# Mutating a nanobody against a Pseudarthrobacter antitoxin

Target sequence: MAAFELIMTITAENKAAMDHQIAEAERIAIARAVVDGTKGIMVTRHKPNLCTVVLSDEVPYGLTRERLLM

Starting nanobody sequence: QVQLVESGGGLVQAGGSLRLSCAASGRTSSLNSMGWFRQAPGKEREFVAAIRLSSGLTYYADSVKGRFTISRDNAKNTVYLQMNSLKPEDTAVYYCAANDYFNWRFGGEEGPYWGQGTQVTVSS

The predicted pose of the binder on its target:
């Protein structure tokens, strides 16, 4: 039972827009992670136009992991 | 297992420029960030610059902002540090670092993969 909190689901038409929205979502996630104090941030790129940003206990506090799903 | 090899260090006069390179090899597909740290004699290793490999976003220590630029060539898994307007206080061994994570608490990355270091000496 992994503990995680969804911060944002992002859909974007191109890489530049996706990267911009991920950066913004990460700023929000950091603010939340500081209050929580126990989780890091997982950025998952599901498709070229779909990404999620979550707080996850699978990532150590203070860190972000970016991954690409197939 | 990732290997990092730095190059480009040397002796340069104050006000001059140098360009450092760091080539990553091995299991590099999981790397999220690469960057540079430096250590002067008698001092703690300090953060210089980092780049997010996915987006290309860059981060700099205040002491080098505006003078140093980090960039990358993802086709070769190489990052560069362009150092302009060099000062004697920039004298240090410069280490390349890489990480499977990005460290947002301190604005940079911290190992676990380190290069051997390259000496940069800035004379007045």
């Amino acid at each position: 039972m992994a503990a995680f909190e969804l911060i944002m689901t992002i859909t974007a038409e191109n890489k530049a827009a996706m990267d911009h929205q991920i950066a913004e979502a990460e700023r929000i996630a950091i603010a939340r992670a500081v209050v929580d104090g126990t989780k890091g941030i997982m950025v998952t790129r599901h498709k070229p136009n779909l990404c999620t940003v979550v707080l996850s206990d699978e990532v150590p506090y203070g860190l972000t992991r970016e991954r690409l799903l197939m | 297992q990732v290997q990092l090899v730095e190059s480009g260090g040397g002796l340069v006069q104050a006000g001059g420029s140098l360009r450092l390179s760091c080539a990553a090899s091995g299991r590099t597909s999981s790397l999220n960030s690469m960057g540079w740290f430096r250590q002067a004699p008698g001092k703690e290793r300090e953060f210089v610059a980092a780049i997010r490999l996915s987006s290309g976003l860059t981060y700099y220590a205040d002491s080098v902002k505006g003078r140093f630029t980090i960039s990358r060539d993802n086709a070769k898994n190489t990052v560069y540090l362009q150092m302009n307007s060099l000062k004697p206080e920039d004298t240090a061994v410069y280490y390349c670092a890489a990480n499977d994570y990005f460290n947002w608490r301190f604005g940079g990355e911290e190992g676990p993969y380190w290069g051997q270091g390259t000496q940069v000496t800035v004379s007045s």

The target is a prevent-host-death family antitoxin from a type II toxin-antitoxin system of an unclassified Pseudarthrobacter, possibly just one domain of it. The site combines a helical stretch, from Lys15 to Val34, with a loop and strand running from Val59 to Glu66. The binder's CDR3 lies along that loop and strand, while CDR1 and CDR2 meet the target's Glu66. Numbering is sequential along each chain, not an antibody scheme.

Every structure and effect described here comes from a computer model's assessment of the interface, not from measurement. Each variant mutates the running best, initially the starting nanobody, and is compared with it. Its mutations carry forward only if it takes over that role.

## S55T

The binder's Ser55, in CDR2, rests against target Asp19. What does an extra methyl group do here?

Prediction: Binding is diminished. Thr55 meets target Ile22 and Ala23 instead, and binder Ser54 loses its backbone hydrogen bond to target Lys15. The branched side chain may nudge the loop out of position.

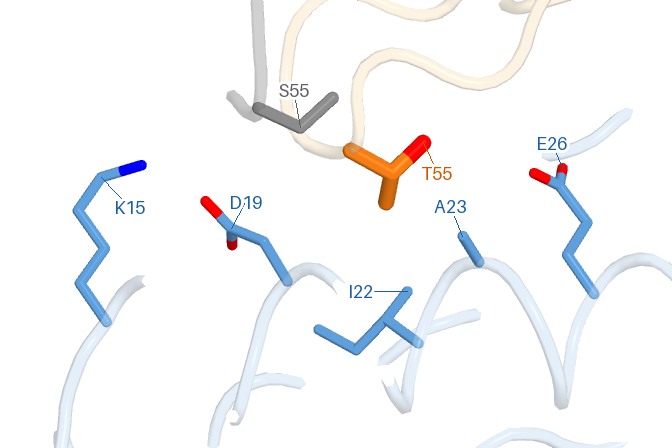
S55T near target Lys15, Asp19, Ile22 and Ala23, with the old side chain gray, the new one orange and target residues blue. In every panel, a dashed line is a polar contact in that particular model; the discussion ignores those that don't recur across predictions.

## Y101S

Tyr101, in the binder's CDR3, spans target Val59, Pro60, Leu63, Thr64 and Arg65. Can serine, with a hydroxyl but no ring, stand in?

Prediction: Affinity falls sharply, and the model cannot place the binder with confidence. Serine is probably too small to cover this largely nonpolar patch.

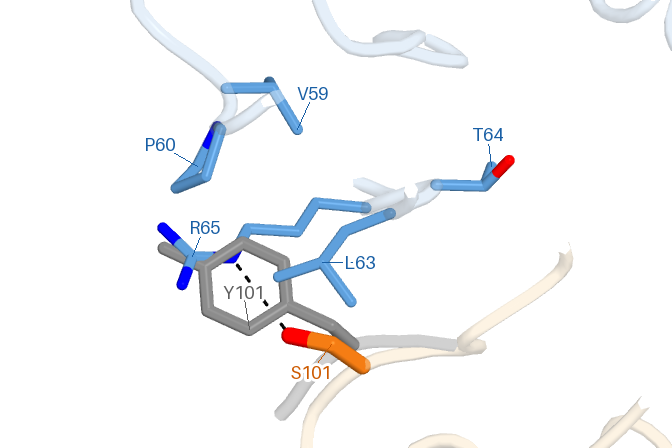
Y101S with target Val59, Pro60, Leu63, Thr64 and Arg65.

## Y101F

What if binder Tyr101 keeps its ring, which lies over that same patch, and gives up the hydroxyl?

Prediction: The variant comes out behind. Phe101 retains the other contacts but loses target Val59, suggesting that tyrosine's extra reach matters.

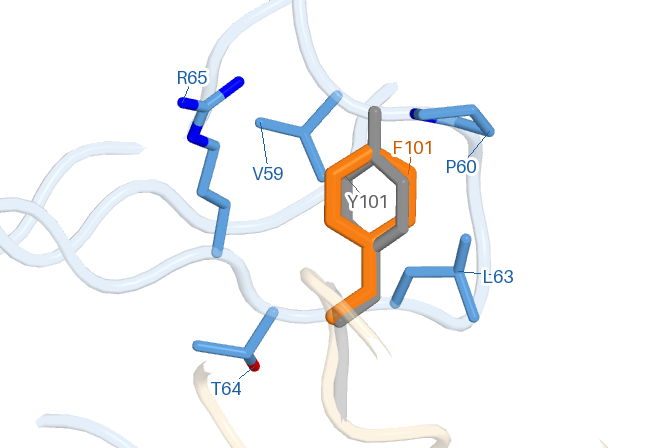
Y101F beside target Val59, Pro60 and Leu63 to Arg65.

## F102L

Binder Phe102 forms a backbone-to-backbone hydrogen bond with target Thr64. How does leucine fare in its place?

Prediction: The mutation is strongly deleterious, leaving no reliable model of the complex. Leucine can make the same backbone bond, so the contacts do not explain this.

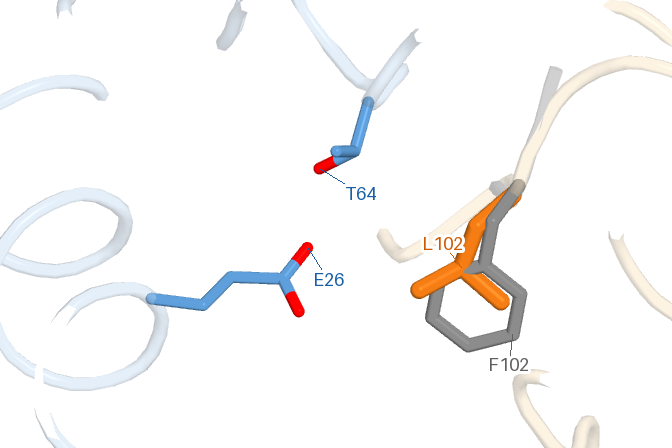
F102L with target Glu26 and Thr64.

## F102V+F106G

Binder Phe102 bonds to the backbone of target Thr64, while binder Phe106 has no consistent target contact. What follows when both rings go?

Prediction: This variant is far less likely to bind, and its placement is uncertain. Glycine could loosen CDR3, but the two mutations' effects cannot be separated.

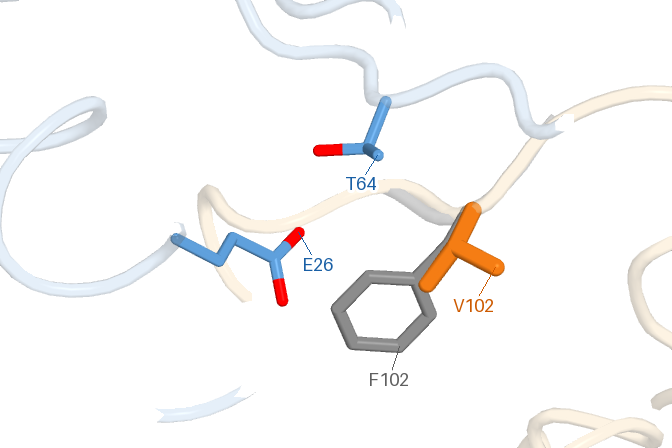
F102V with target Glu26 and Thr64.

## N32R+E110Y

Asn32, in the binder's CDR1, touches target Glu66 and hydrogen bonds to its backbone. Binder Glu110 has no lasting partner on the target. What do arginine and tyrosine bring?

Prediction: Affinity falls. Arg32 forms a salt bridge with Glu66 in place of the backbone bond, and Tyr110 stays unengaged. Binder Leu57 and Phe102 gain contacts on the target helix, but binder Tyr101 loses target Val59, Pro60 and Arg65, which may outweigh the gains.

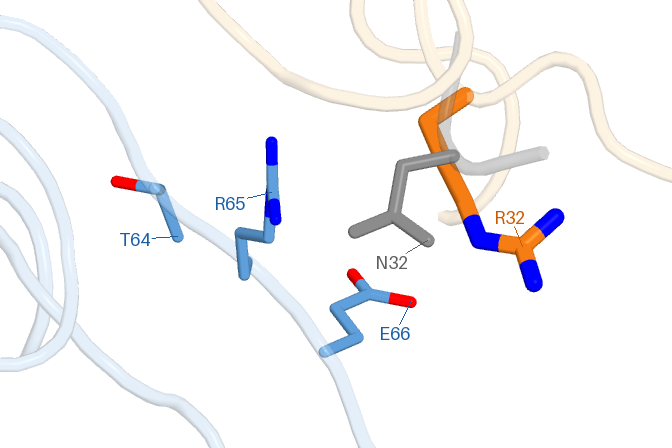
N32R with target Thr64, Arg65 and Glu66.

## N32Y

How does tyrosine alone do in place of binder Asn32, with its hydrogen bond to the backbone of target Glu66?

Prediction: Binding is greatly diminished, and no convincing arrangement emerges. A bulky ring probably fits poorly where a small amide approaches the target strand.

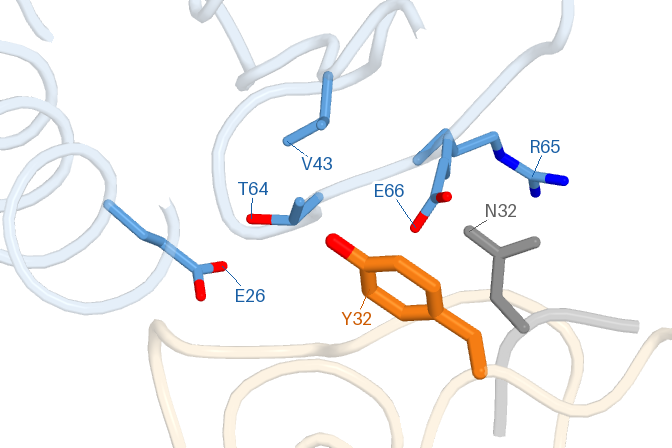
N32Y with target Glu26, Val43 and Thr64 to Glu66.

## S54H+N103P

Binder Ser54 hydrogen bonds to target Glu66 and, through its backbone, to target Lys15. Binder Asn103 lies against target Leu63. What happens with a ring at each position?

Prediction: The pair boosts binding, and this variant becomes the running best. His54 leans on Glu66, while Pro103 only grazes target Gly62 and Leu63. Binder Trp104 gains target Gly40 but loses its packing against Thr64, and binder Arg105 leaves target Tyr61 and Gly62. Proline may steady CDR3, though either mutation could be responsible.

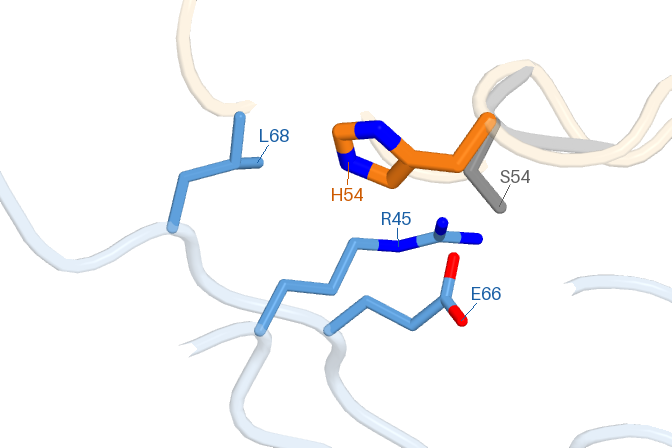
S54H with target Arg45, Glu66 and Leu68.

## Y101K

Binder Tyr101 now covers target Val59, Pro60, Leu63 and Arg65. How does lysine's long, charged chain compare?

Prediction: It comes out far behind. Lys101 touches only Pro60 and Leu63. A thin chain covers less surface than a ring, and Arg65 may repel its positive charge.

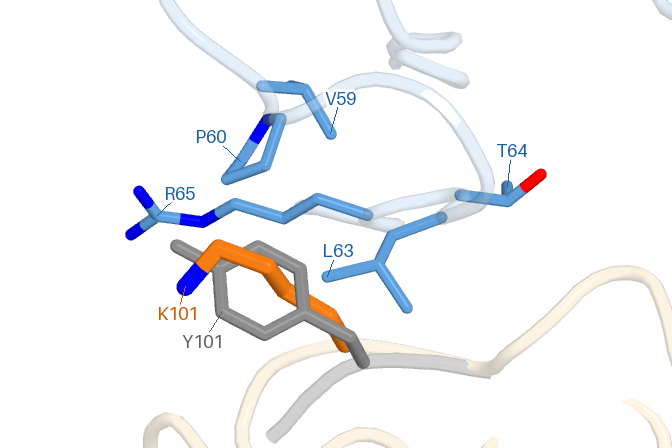
Y101K with target Val59, Pro60 and Leu63 to Arg65.

## D100F+Y101F

Binder Asp100 just brushes target Arg65, next to Tyr101 on the Val59 patch. What do two adjacent phenylalanines do?

Prediction: Affinity drops steeply, with no dependable binding arrangement. Y101F was already unfavorable in the starting design, and replacing an acid near Arg65 with a ring may add to the cost.

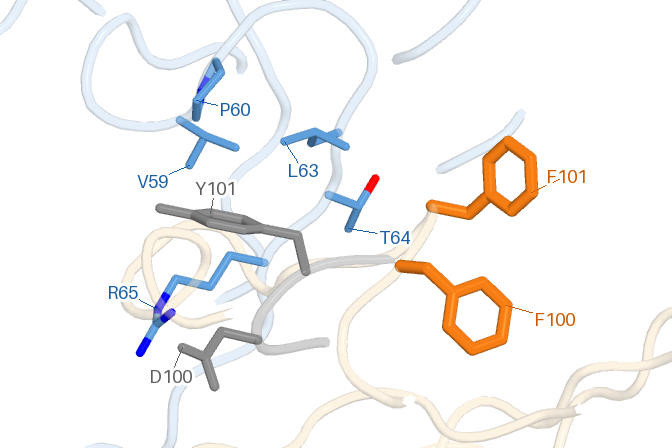
D100F+Y101F laid onto the earlier design's pose, with target Val59, Pro60 and Leu63 to Arg65.

## H54L

The binder's His54 sits against target Glu66. Does a purely nonpolar side chain change things?

Prediction: The mutation is neutral, so His54 stays. Leu54 touches target Glu66, Arg67 and Leu68. Binder Ser30 and Ser55 gain backbone hydrogen bonds to target Arg65 and Glu66, respectively, and binder Arg52 settles against Glu66. More contacts need not mean a better design.

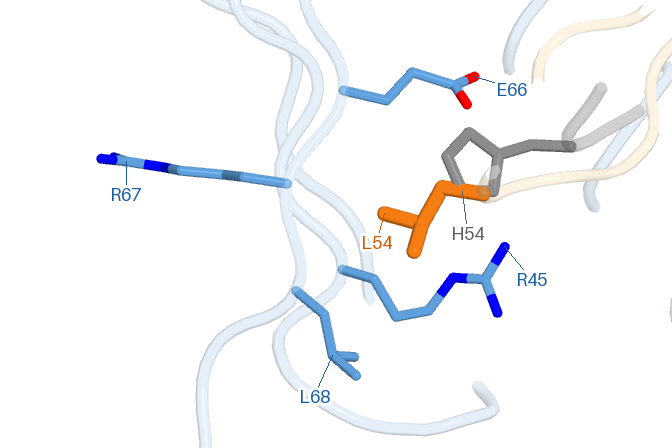
H54L with target Arg45, Glu66, Arg67 and Leu68.

## Y101L

Is leucine, hydrophobic but not aromatic, a match for binder Tyr101 on target Val59, Pro60, Leu63 and Arg65?

Prediction: The variant is much less likely to bind. Leu101 misses Val59, and binder Asn32 no longer nestles against target Glu66. The patch seems to need tyrosine's length and flat face.

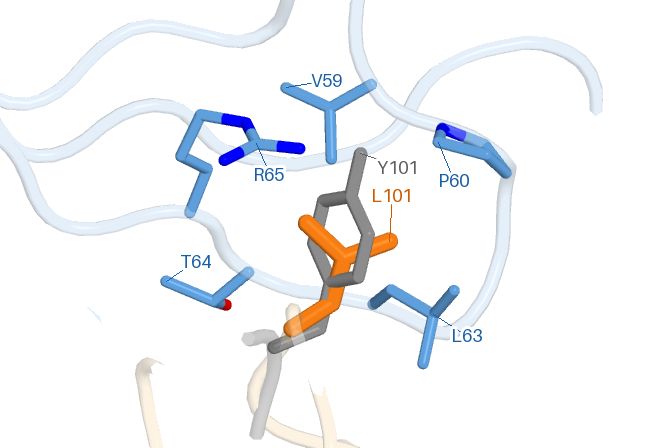
Y101L with target Val59, Pro60 and Leu63 to Arg65.

## R52T+P103A

Arg52, in the binder's CDR2, forms a salt bridge with target Glu26, and binder Pro103 lightly touches target Gly62 and Leu63. What comes of threonine and alanine here?

Prediction: The pair is highly deleterious, and the model finds no trustworthy pose. Threonine cannot form the salt bridge and alanine frees the backbone, so either loss, or both, could be the cause.

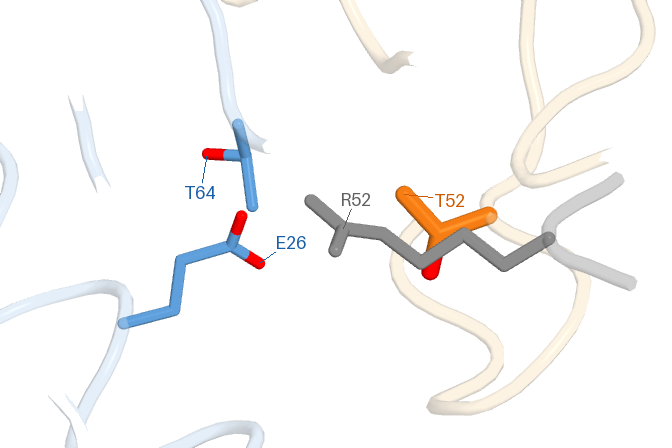
R52T with target Glu26 and Thr64.

## F102V+R105W

Binder Phe102 holds its backbone bond to target Thr64, and binder Arg105 now lacks a regular target contact. How do valine and tryptophan fare together?

Prediction: Affinity rises, making this the running best. Val102 keeps the backbone bond, and Trp105 reaches target Val34. Binder Pro103 settles onto target Leu63, and binder Ser30 gains a backbone hydrogen bond to target Arg65. Valine suits strand-like backbones and tryptophan can cover nonpolar surface, so both may contribute.

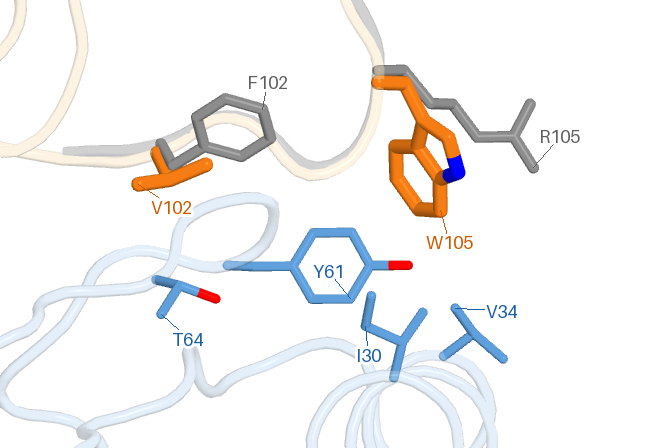
F102V+R105W with target Ile30, Val34, Tyr61 and Thr64.

## S55T+F106G

Binder Ser55 still touches target Asp19, and binder Phe106 has no steady partner on the target. What do threonine and glycine do in this background?

Prediction: The variant falls well behind. Thr55 stays on Asp19, and Gly106 is unengaged. Binder Asn32 gains contact with target Arg65, but binder Ser30 and Asp100 lose their backbone bonds to it, and binder Tyr101 loses target Thr64. Phe106 may support CDR3 from within, although S55T was unfavorable by itself earlier.

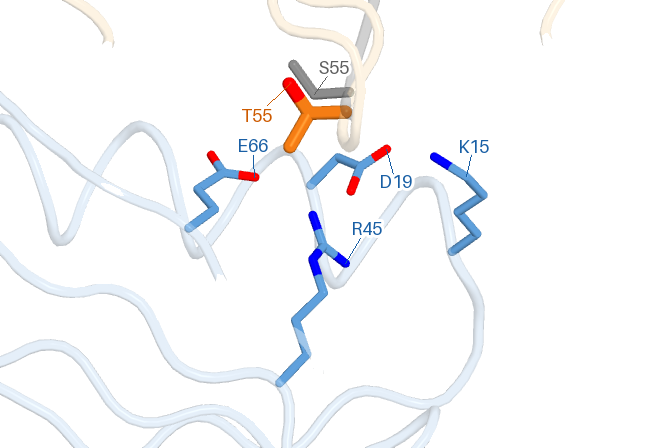
S55T with target Lys15, Asp19, Arg45 and Glu66.

## N32D+S55L

Binder Asn32 bonds to the backbone of target Glu66, and binder Ser55 meets target Asp19. What is the effect of an acid at the first and a hydrophobe at the second?

Prediction: Binding is diminished. Asp32 keeps the bond and adds a salt bridge with target Arg65. Leu55 contacts target Ile22, Val43 and Glu66, with backbone bonds to Lys15 and Glu66. Binder Arg72 also escapes the like charge of Lys15. These changes look favorable, so the contacts leave the result unexplained.

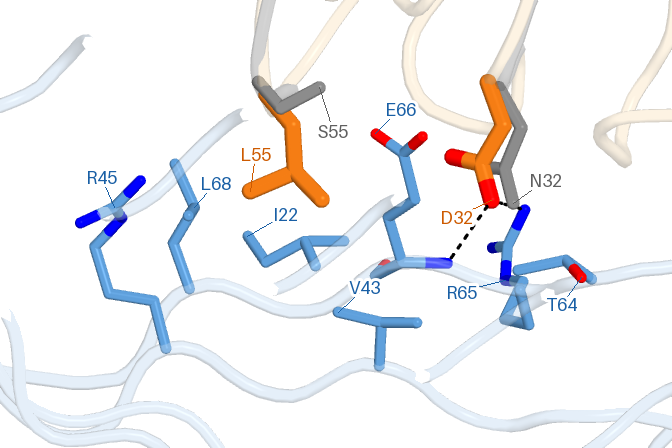
N32D+S55L, with the old binder laid onto the new pose, near target Ile22, Val43, Arg65 and Glu66.

## H54S

Binder His54 now touches target Glu66 and Leu68 and bonds through its backbone to target Lys15. What does a return to serine do?

Prediction: The mutation is beneficial and gives a new running best. Ser54 keeps the Lys15 bond and hydrogen bonds to Glu66, while binder Arg52 gains packing against Glu66. A small hydroxyl seems to suit this acid better than histidine or leucine does. The earlier gain from S54H+N103P may therefore have come from proline, though the backgrounds differ.

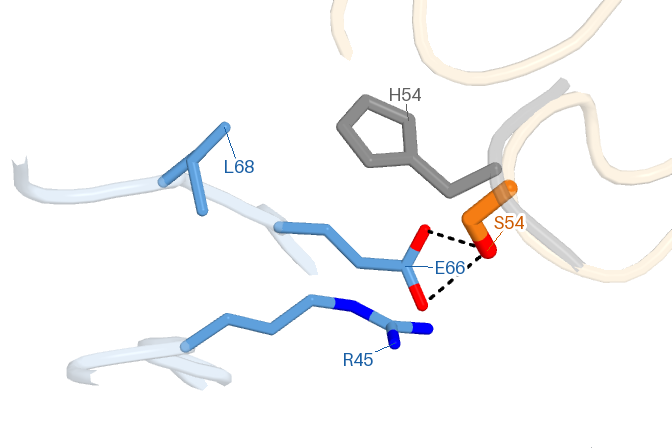
H54S with target Arg45, Glu66 and Leu68.

## What this target wants from a binder

The overall best design carries F102V+N103P+R105W. It has a confidently modelled interface and is predicted to bind far better than the starting nanobody.

Final sequence: QVQLVESGGGLVQAGGSLRLSCAASGRTSSLNSMGWFRQAPGKEREFVAAIRLSSGLTYYADSVKGRFTISRDNAKNTVYLQMNSLKPEDTAVYYCAANDYVPWWFGGEEGPYWGQGTQVTVSS

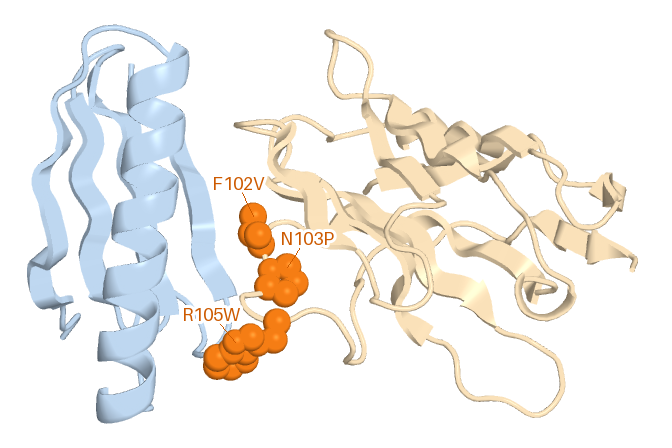
The final complex, with the target pale blue, the binder pale orange and side chains that differ from the start as orange spheres.

The predictions favor a CDR3 that bonds to the target's backbone and covers the nonpolar surface around it. Binder position 101 needs tyrosine, the only residue tried there that reaches target Val59. Val102 pairs with the backbone of target Thr64, Pro103 rests on target Leu63, and Trp105 covers target Val34. Binder Trp104, never mutated, appears central, lying among target Ile30, Ala33, Ile41 and Tyr61 and bonding to Gly62, Leu63 and Thr64.

Around target Glu66, the predictions favor polar binder residues: compact Asn32 and Ser54 for hydrogen bonds, and Arg52 for salt bridges to both Glu26 and Glu66. Small Ser55 is preferred beside target Asp19.

They argue against replacing binder Tyr101, adding bulk at 32 or 55, and placing leucine at 102. Removing Asp100, Arg52 or Phe106 also looks risky, though each was changed only alongside another mutation. Extra contacts or salt bridges alone do not guarantee higher predicted affinity.